# Side-chain swaps in a nanobody against prefoldin subunit 2

A glutamate projects from a helix of prefoldin subunit 2, from the yeast family Saccharomycetaceae, and meets both a tyrosine and an arginine of a designed nanobody. Every structure and binding outcome here is a computed prediction, with no experiment behind it.

Target sequence: MEQRNNVFQAKYNEYKQILEELQTKIIELGHDKDEHTIVIKTLKDAEPTRKCYRMIGGALVESDVQTSLPILETKKENIEGTISKMKETLIQTAKEFEKWKKDNKIQVVKN

Starting nanobody: QVQLVESGGGLVQAGGTLKLSCAASGSIDGFYRLAWYRQAPGKQRELVASILLDVLTTYADSVKGRFTISKDNAENTLYLRMNSLKPEDTAVYYCKARQPSDDGAADYWGQGTQVTVSS

Predicted complex (target, then binder):
């Protein structure tokens, strides 16, 4: 009895931690995506040969709009794909957690 | 029970590259968290990089942009590619795998591989 209660608590905490890690990262990637969207919109209004700078490994590297724009668009697409995959995983993990709680008659405590 | 064995450590000059491997005695496809940790002399063991559920990679700030974690399910092997090595990366590197078990979750650790970076 006591050992089973410890297993329930540990597994409950593990699910909560996994879901929190995924949710936090999705939010962070969402901010990255929004920042890329803003920069891409700005660069689309600029002349293709206009000088601009890209952050590479913490350093600014000189470039131009026509070179930088497709790189940024590819980065945004990759972020969107990652967000989508993480949301699918989050939903699946949340379904597993709810099923596990139901099968073991564990109640969600509000507040 | 899964056994984990690290390899690929050694002596390398600053700026160099190493690729660490962690071979598992069984399938790693069932582990929801795979990670590399390191421990320098006189310091606490610290997380270097992890993969959660094949979708979330996490890196310590000190290694971001230099290290890459990956896995190969067919070879049952976790990897750490370390570029632009610095003397402060000198440590014993451990792999860790976590899987669900009937008792909650089970952690498995390798015995470690030494990485020494000379200036």

Residues are numbered sequentially along each chain, without an antibody numbering scheme. That glutamate is the target's Glu14, which hydrogen-bonds to binder Tyr32 in CDR1 and forms a salt bridge with binder Arg98 in CDR3. Binder Arg33 pairs with target Glu21, while CDR2 lies across the helical stretches from Ile18 to Lys25 and from Lys85 to Thr89.

Each trial makes one swap in the binder and is compared with the reference, the best design so far.

## Trial 1: R98V

Which direction does predicted binding move with R98V in CDR3? Sharply downward. Arg98 supplies a salt bridge to target Glu14, whereas valine is short and uncharged. The variant has no reliable placement on the target, plausibly because that pairing is gone.

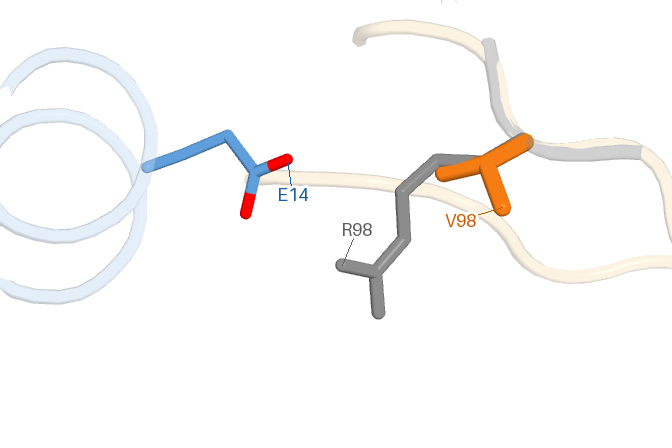
R98V laid onto the reference pose near target Glu14, with the old side chain gray, the new one orange and target residues blue. Only one of the repeated predictions is pictured each time, with dashes for its possible hydrogen bonds; the text follows the consensus of the predictions, so the two can differ.

## Trial 2: V55P

What happens to predicted affinity when V55P enters CDR2? It falls steeply. Val55 nestles against target Lys85, Met86 and Thr89, but with proline the pose becomes uncertain. Proline restricts the backbone and lacks an amide hydrogen, so it may distort the loop.

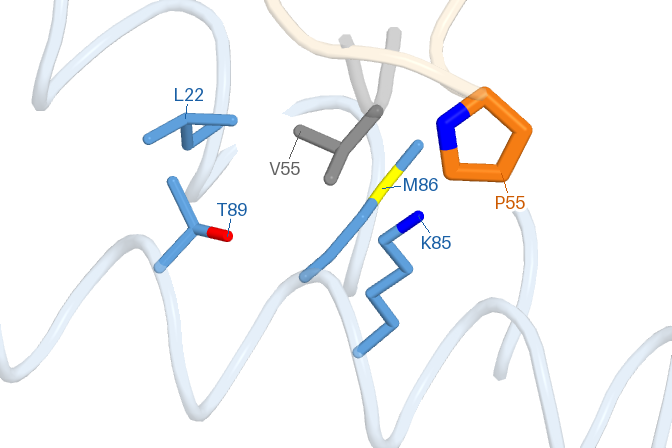
V55P laid onto the reference pose beside target Leu22, Lys85, Met86 and Thr89.

## Trial 3: L53I

Is the L53I variant predicted to bind more strongly? No, far more weakly. Leu53 in CDR2 rests on target Thr89, and isoleucine yields no dependable pose. The two are isomers, so branching closer to the backbone may matter, though the contacts do not explain so large a loss.

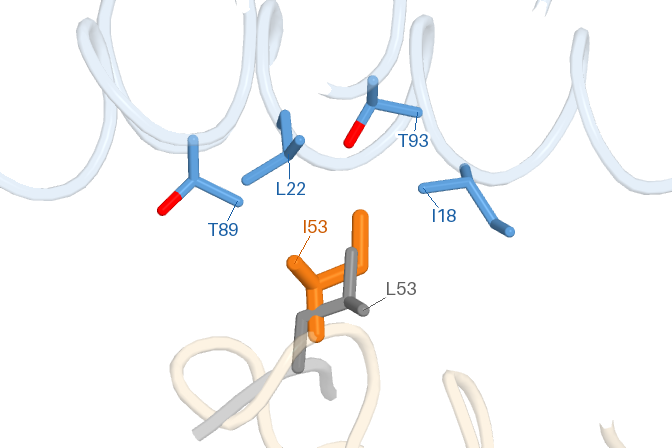
L53I with target Ile18, Leu22, Thr89 and Thr93.

## Trial 4: R98N

Where does R98N take computed binding? Far downward. Asparagine can donate hydrogen bonds, but it lacks the length and charge that let Arg98 pair with target Glu14. The complex is left unresolved, suggesting that polarity alone is not enough.

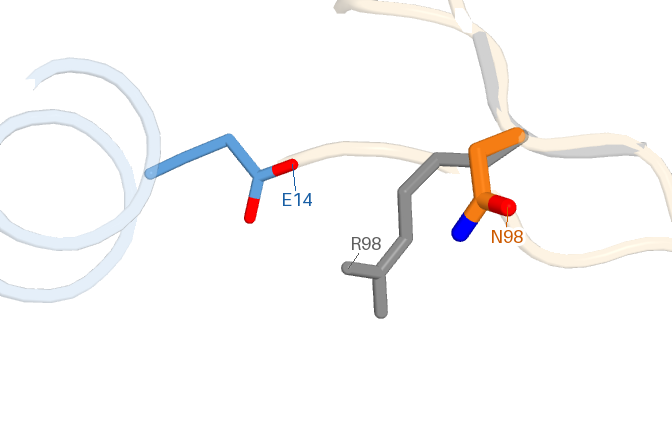
R98N laid onto the reference pose near target Glu14.

## Trial 5: R98P

What happens to modelled affinity with R98P? It drops heavily. Proline cannot replace the salt bridge to target Glu14, and no trustworthy pose emerges. It may also strain CDR3, but lost charge is what all these Arg98 replacements share.

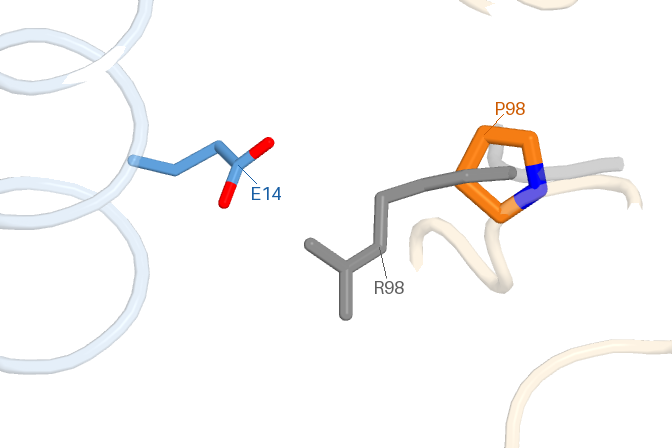
R98P laid onto the reference pose near target Glu14.

## Trial 6: L52K

Is L52K expected to make a stronger binder? No, a weaker one. Leu52 in CDR2 lies against target Ile18 and Glu21. Lysine could in principle pair with the glutamate, yet the variant finds no clear pose. A charge may sit poorly beside the nonpolar Ile18.

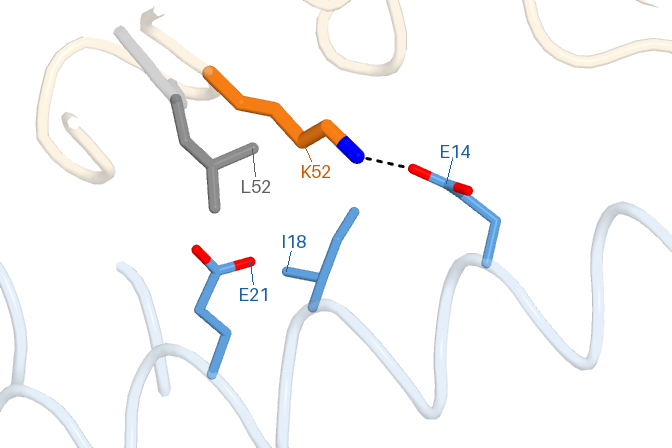
L52K with target Glu14, Ile18 and Glu21.

## Trial 7: A105I

Which way does predicted binding move with A105I? Upward. Ala105 in CDR3 has no lasting contact with the target, while isoleucine reaches Ala10, Lys11 and Glu14. Even charged residues have nonpolar carbon stems, and covering them probably helps. This variant becomes the reference.

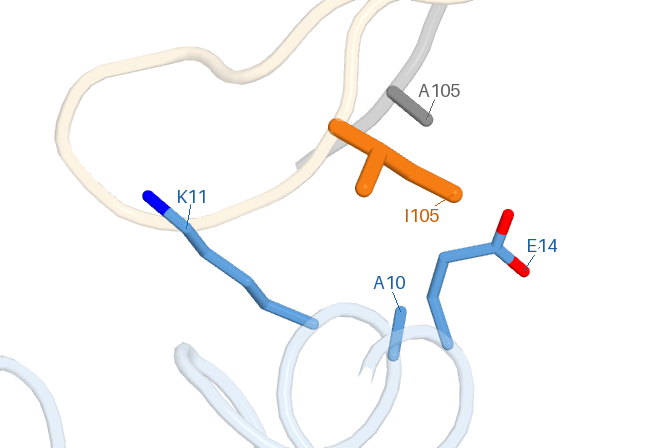
A105I with target Ala10, Lys11 and Glu14.

## Trial 8: L52G

What does L52G do to computed affinity? It lowers it greatly. Glycine removes the side chain that covers target Ile18 and Glu21, and the binder's position becomes doubtful. Lost packing and a looser CDR2 backbone could both contribute.

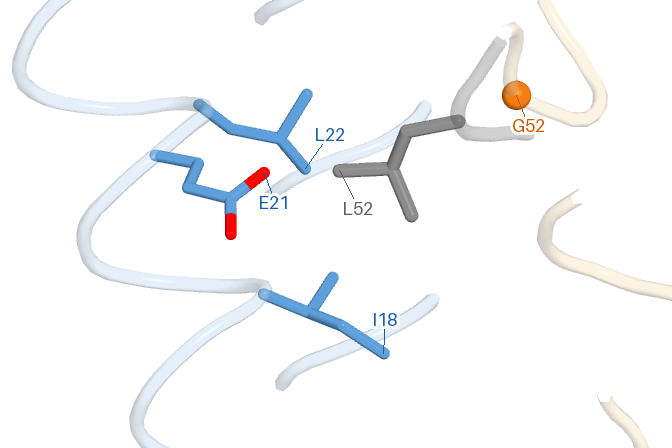
L52G laid onto the reference pose beside target Ile18, Glu21 and Leu22.

## Trial 9: R98N

With Ile105 in place, is the R98N variant a stronger predicted binder? No, it is much weaker. Giving up the salt bridge to target Glu14 again leaves no reliable pose. The added packing from Ile105 apparently cannot compensate.

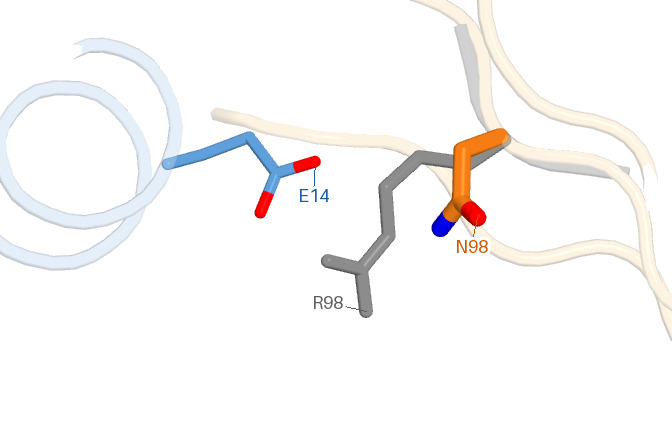
R98N laid onto the reference pose near target Glu14.

## Trial 10: V55P

Which direction does modelled binding move with V55P in the new reference? Steeply downward. Valine's fit against target Lys85, Met86 and Thr89 again gives way to an uncertain complex. Better packing in CDR3 does not seem to offset a disturbed CDR2.

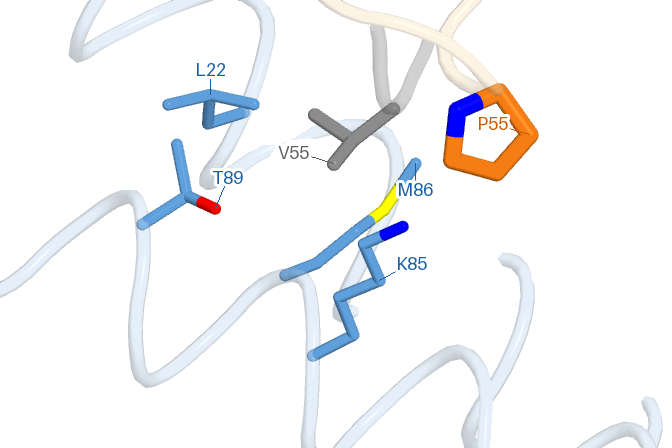
V55P laid onto the reference pose beside target Leu22, Lys85, Met86 and Thr89.

## Trial 11: V55N

What happens to predicted affinity with V55N? It falls a long way. Asparagine puts a polar amide where valine meets target Lys85, Met86 and Thr89, and no firm pose results. Taken with proline, this suggests that the spot needs both valine's shape and its nonpolar surface.

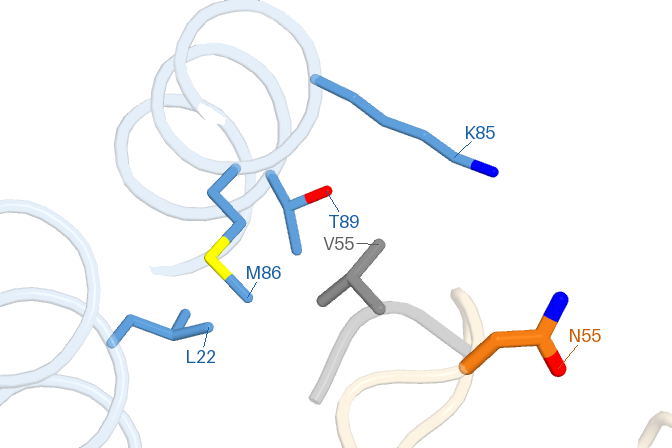
V55N laid onto the reference pose beside target Leu22, Lys85, Met86 and Thr89.

## Trial 12: R33Y

Does R33Y strengthen computed binding? No, it weakens it greatly. In the current reference, Arg33 in CDR1 forms salt bridges with both target Glu14 and Glu21. Tyrosine's neutral ring can form neither, which may be why the variant cannot be placed with confidence.

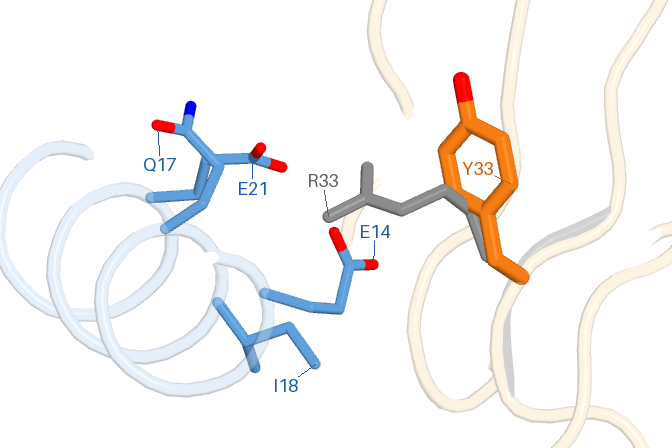
R33Y laid onto the reference pose beside target Glu14, Gln17, Ile18 and Glu21.

## Trial 13: L56F

Which way does predicted binding go with L56F? Far downward. Leu56 in CDR2 fits against target Glu21, Lys25 and Met86, while phenylalanine gives no convincing pose. Its broad, rigid ring may suit this space less well than leucine does.

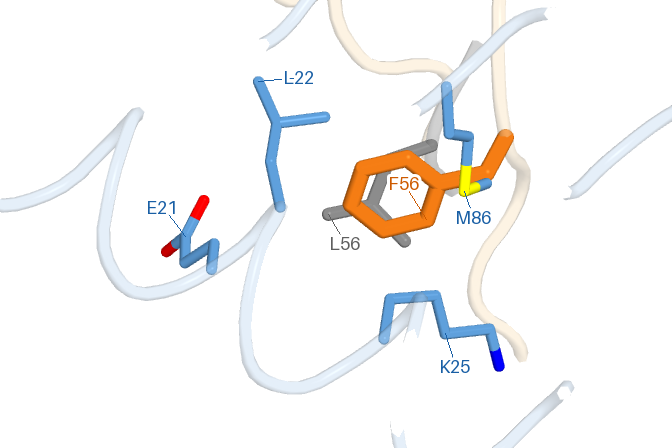
L56F with target Glu21, Leu22, Lys25 and Met86.

## Trial 14: R33K

What happens to modelled affinity when R33K is introduced? It falls sharply. Lysine keeps the positive charge but loses arginine's salt bridges to target Glu14 and Glu21, only grazing the latter. A hydrogen bond from binder Ser101's backbone to target Lys11 also disappears. Arginine's longer reach and broad guanidinium group seem necessary to engage both glutamates.

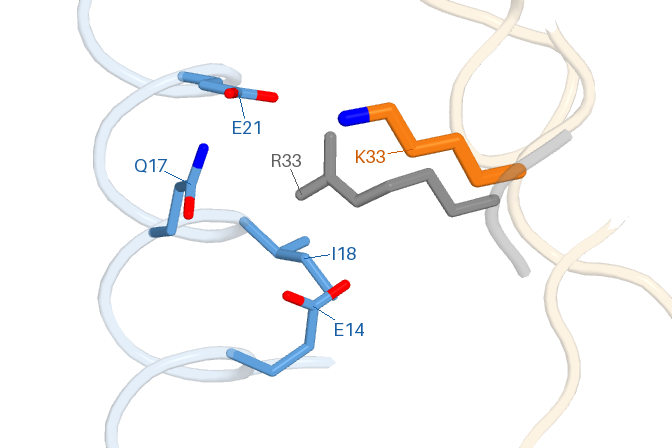
R33K with target Glu14, Gln17, Ile18 and Glu21.

## Trial 15: P100F

Is the P100F variant predicted to be a stronger binder? Yes, stronger. Pro100 in CDR3 only brushes target Lys11, whereas phenylalanine spreads across Lys11, Glu14, Tyr15 and Ile18. The hydrogen bond from binder Ser101's backbone to Lys11 is lost, but the added packing appears to outweigh it. The reference now carries both A105I and P100F.

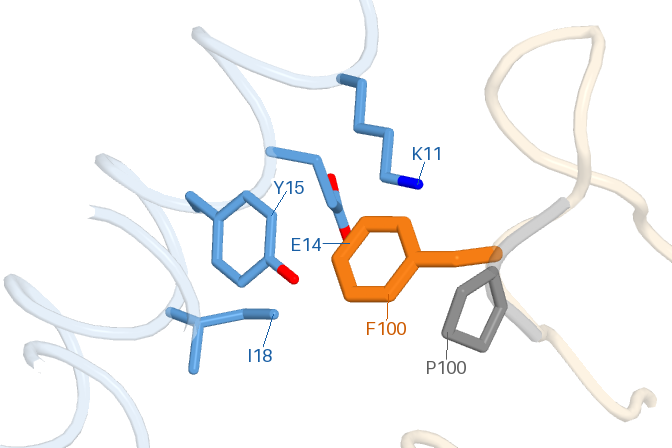
P100F with target Lys11, Glu14, Tyr15 and Ile18.

## Trial 16: L56E

Which direction does computed binding move with L56E? Downward. Glutamate keeps leucine's contacts with target Lys25 and Met86, but brings a negative charge close to Glu21. Repulsion is a likely cost, and no salt bridge to Lys25 appears in return.

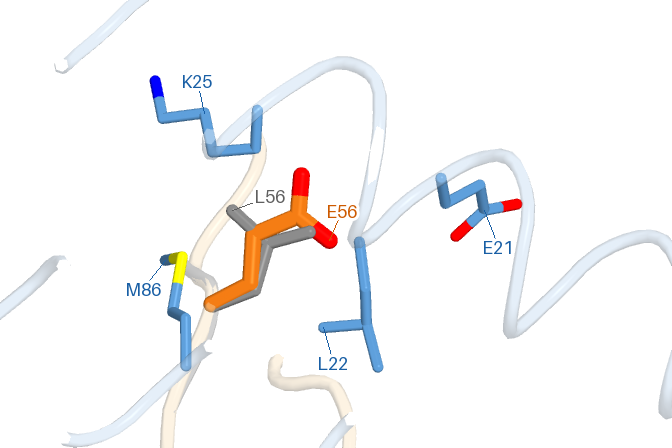
L56E with target Glu21, Leu22, Lys25 and Met86.

## Trial 17: L56F

What does L56F do to predicted affinity now that Phe100 is present? It lowers it. This time the ring settles against target Glu21, Lys25 and Met86, the same partners as leucine. The contacts alone do not explain the loss, though a poorer shape match would fit both trials of this swap.

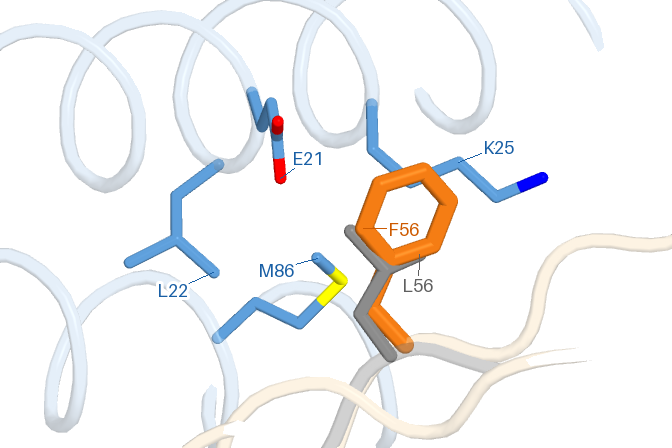
L56F with target Glu21, Leu22, Lys25 and Met86.

## Trial 18: L52K

Is L52K a stronger modelled binder in this reference? No, it is weaker. Lysine trades leucine's packing against target Ile18, Glu21 and Leu22 for a salt bridge to Glu21, while binder Arg33 loses its bridges to both Glu14 and Glu21.

Other contacts shift too. Binder Leu56 moves from target Met86 to Leu22, and the backbones of binder Ser101 and Asp103 gain hydrogen bonds to target Lys11 and Phe8, respectively. These gains apparently do not repay the lost packing and arginine pairings.

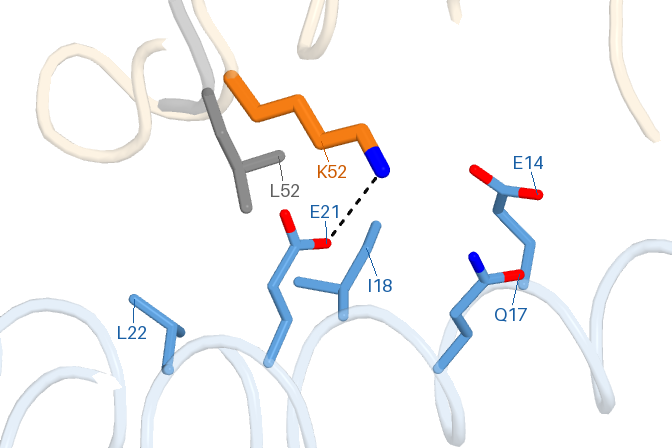
L52K with target Glu14, Gln17, Ile18, Glu21 and Leu22.

## Trial 19: D103F

Where does predicted binding move with D103F? Nowhere; it stays about flat. Asp103 in CDR3 only skims target Val7, and so does phenylalanine. A large nonpolar group probably gains little when it covers so little of the target. The reference keeps Asp103.

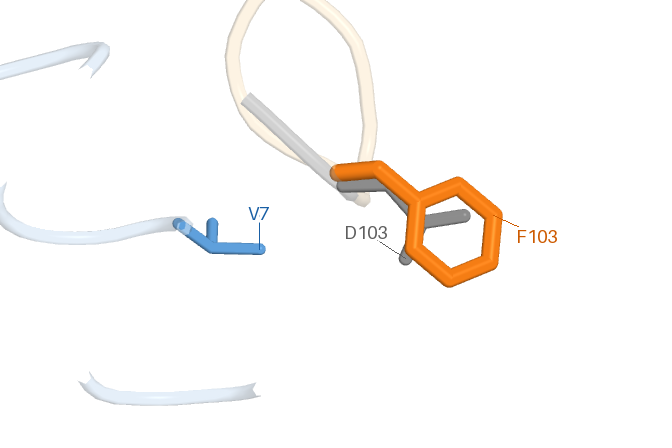
D103F with target Val7.

## What this target wants

The best design carries A105I and P100F. It is predicted to bind far better than the starting nanobody, and its modelled interface is a confident one.

Final nanobody: QVQLVESGGGLVQAGGTLKLSCAASGSIDGFYRLAWYRQAPGKQRELVASILLDVLTTYADSVKGRFTISKDNAENTLYLRMNSLKPEDTAVYYCKARQFSDDGIADYWGQGTQVTVSS

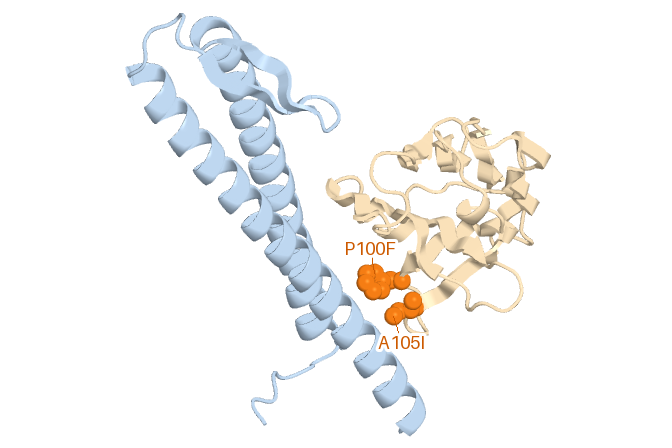
The whole final complex, with the target pale blue, the binder pale orange and the side chains that differ from the start as orange spheres.

The predictions favor arginine at binder positions 33 and 98, where Arg33 pairs with target Glu14 and Glu21, and Arg98 with Glu14. Neutral replacements fare badly at both, as does lysine at 33. Binder Tyr32 hydrogen-bonds to Glu14 and leans on Ile18, although no trial tests it.

In CDR2, they favor aliphatic side chains of particular shapes: Leu52 against target Ile18, Glu21 and Leu22; Leu53 against Thr89; Val55 against Lys85, Met86 and Thr89; and Leu56 against Glu21, Lys25 and Met86. Swaps to avoid are lysine or glycine at 52, isoleucine at 53, proline or asparagine at 55, and glutamate or phenylalanine at 56.

In CDR3, they favor larger nonpolar side chains where these can reach the helix. Phe100 covers target Lys11, Glu14, Tyr15 and Ile18, and Ile105 rests on Glu14 in the final model, whereas added bulk at 103 makes little difference. Overall, predicted binding benefits from new packing around Glu14 that leaves the arginine salt bridges and the CDR2 fit intact.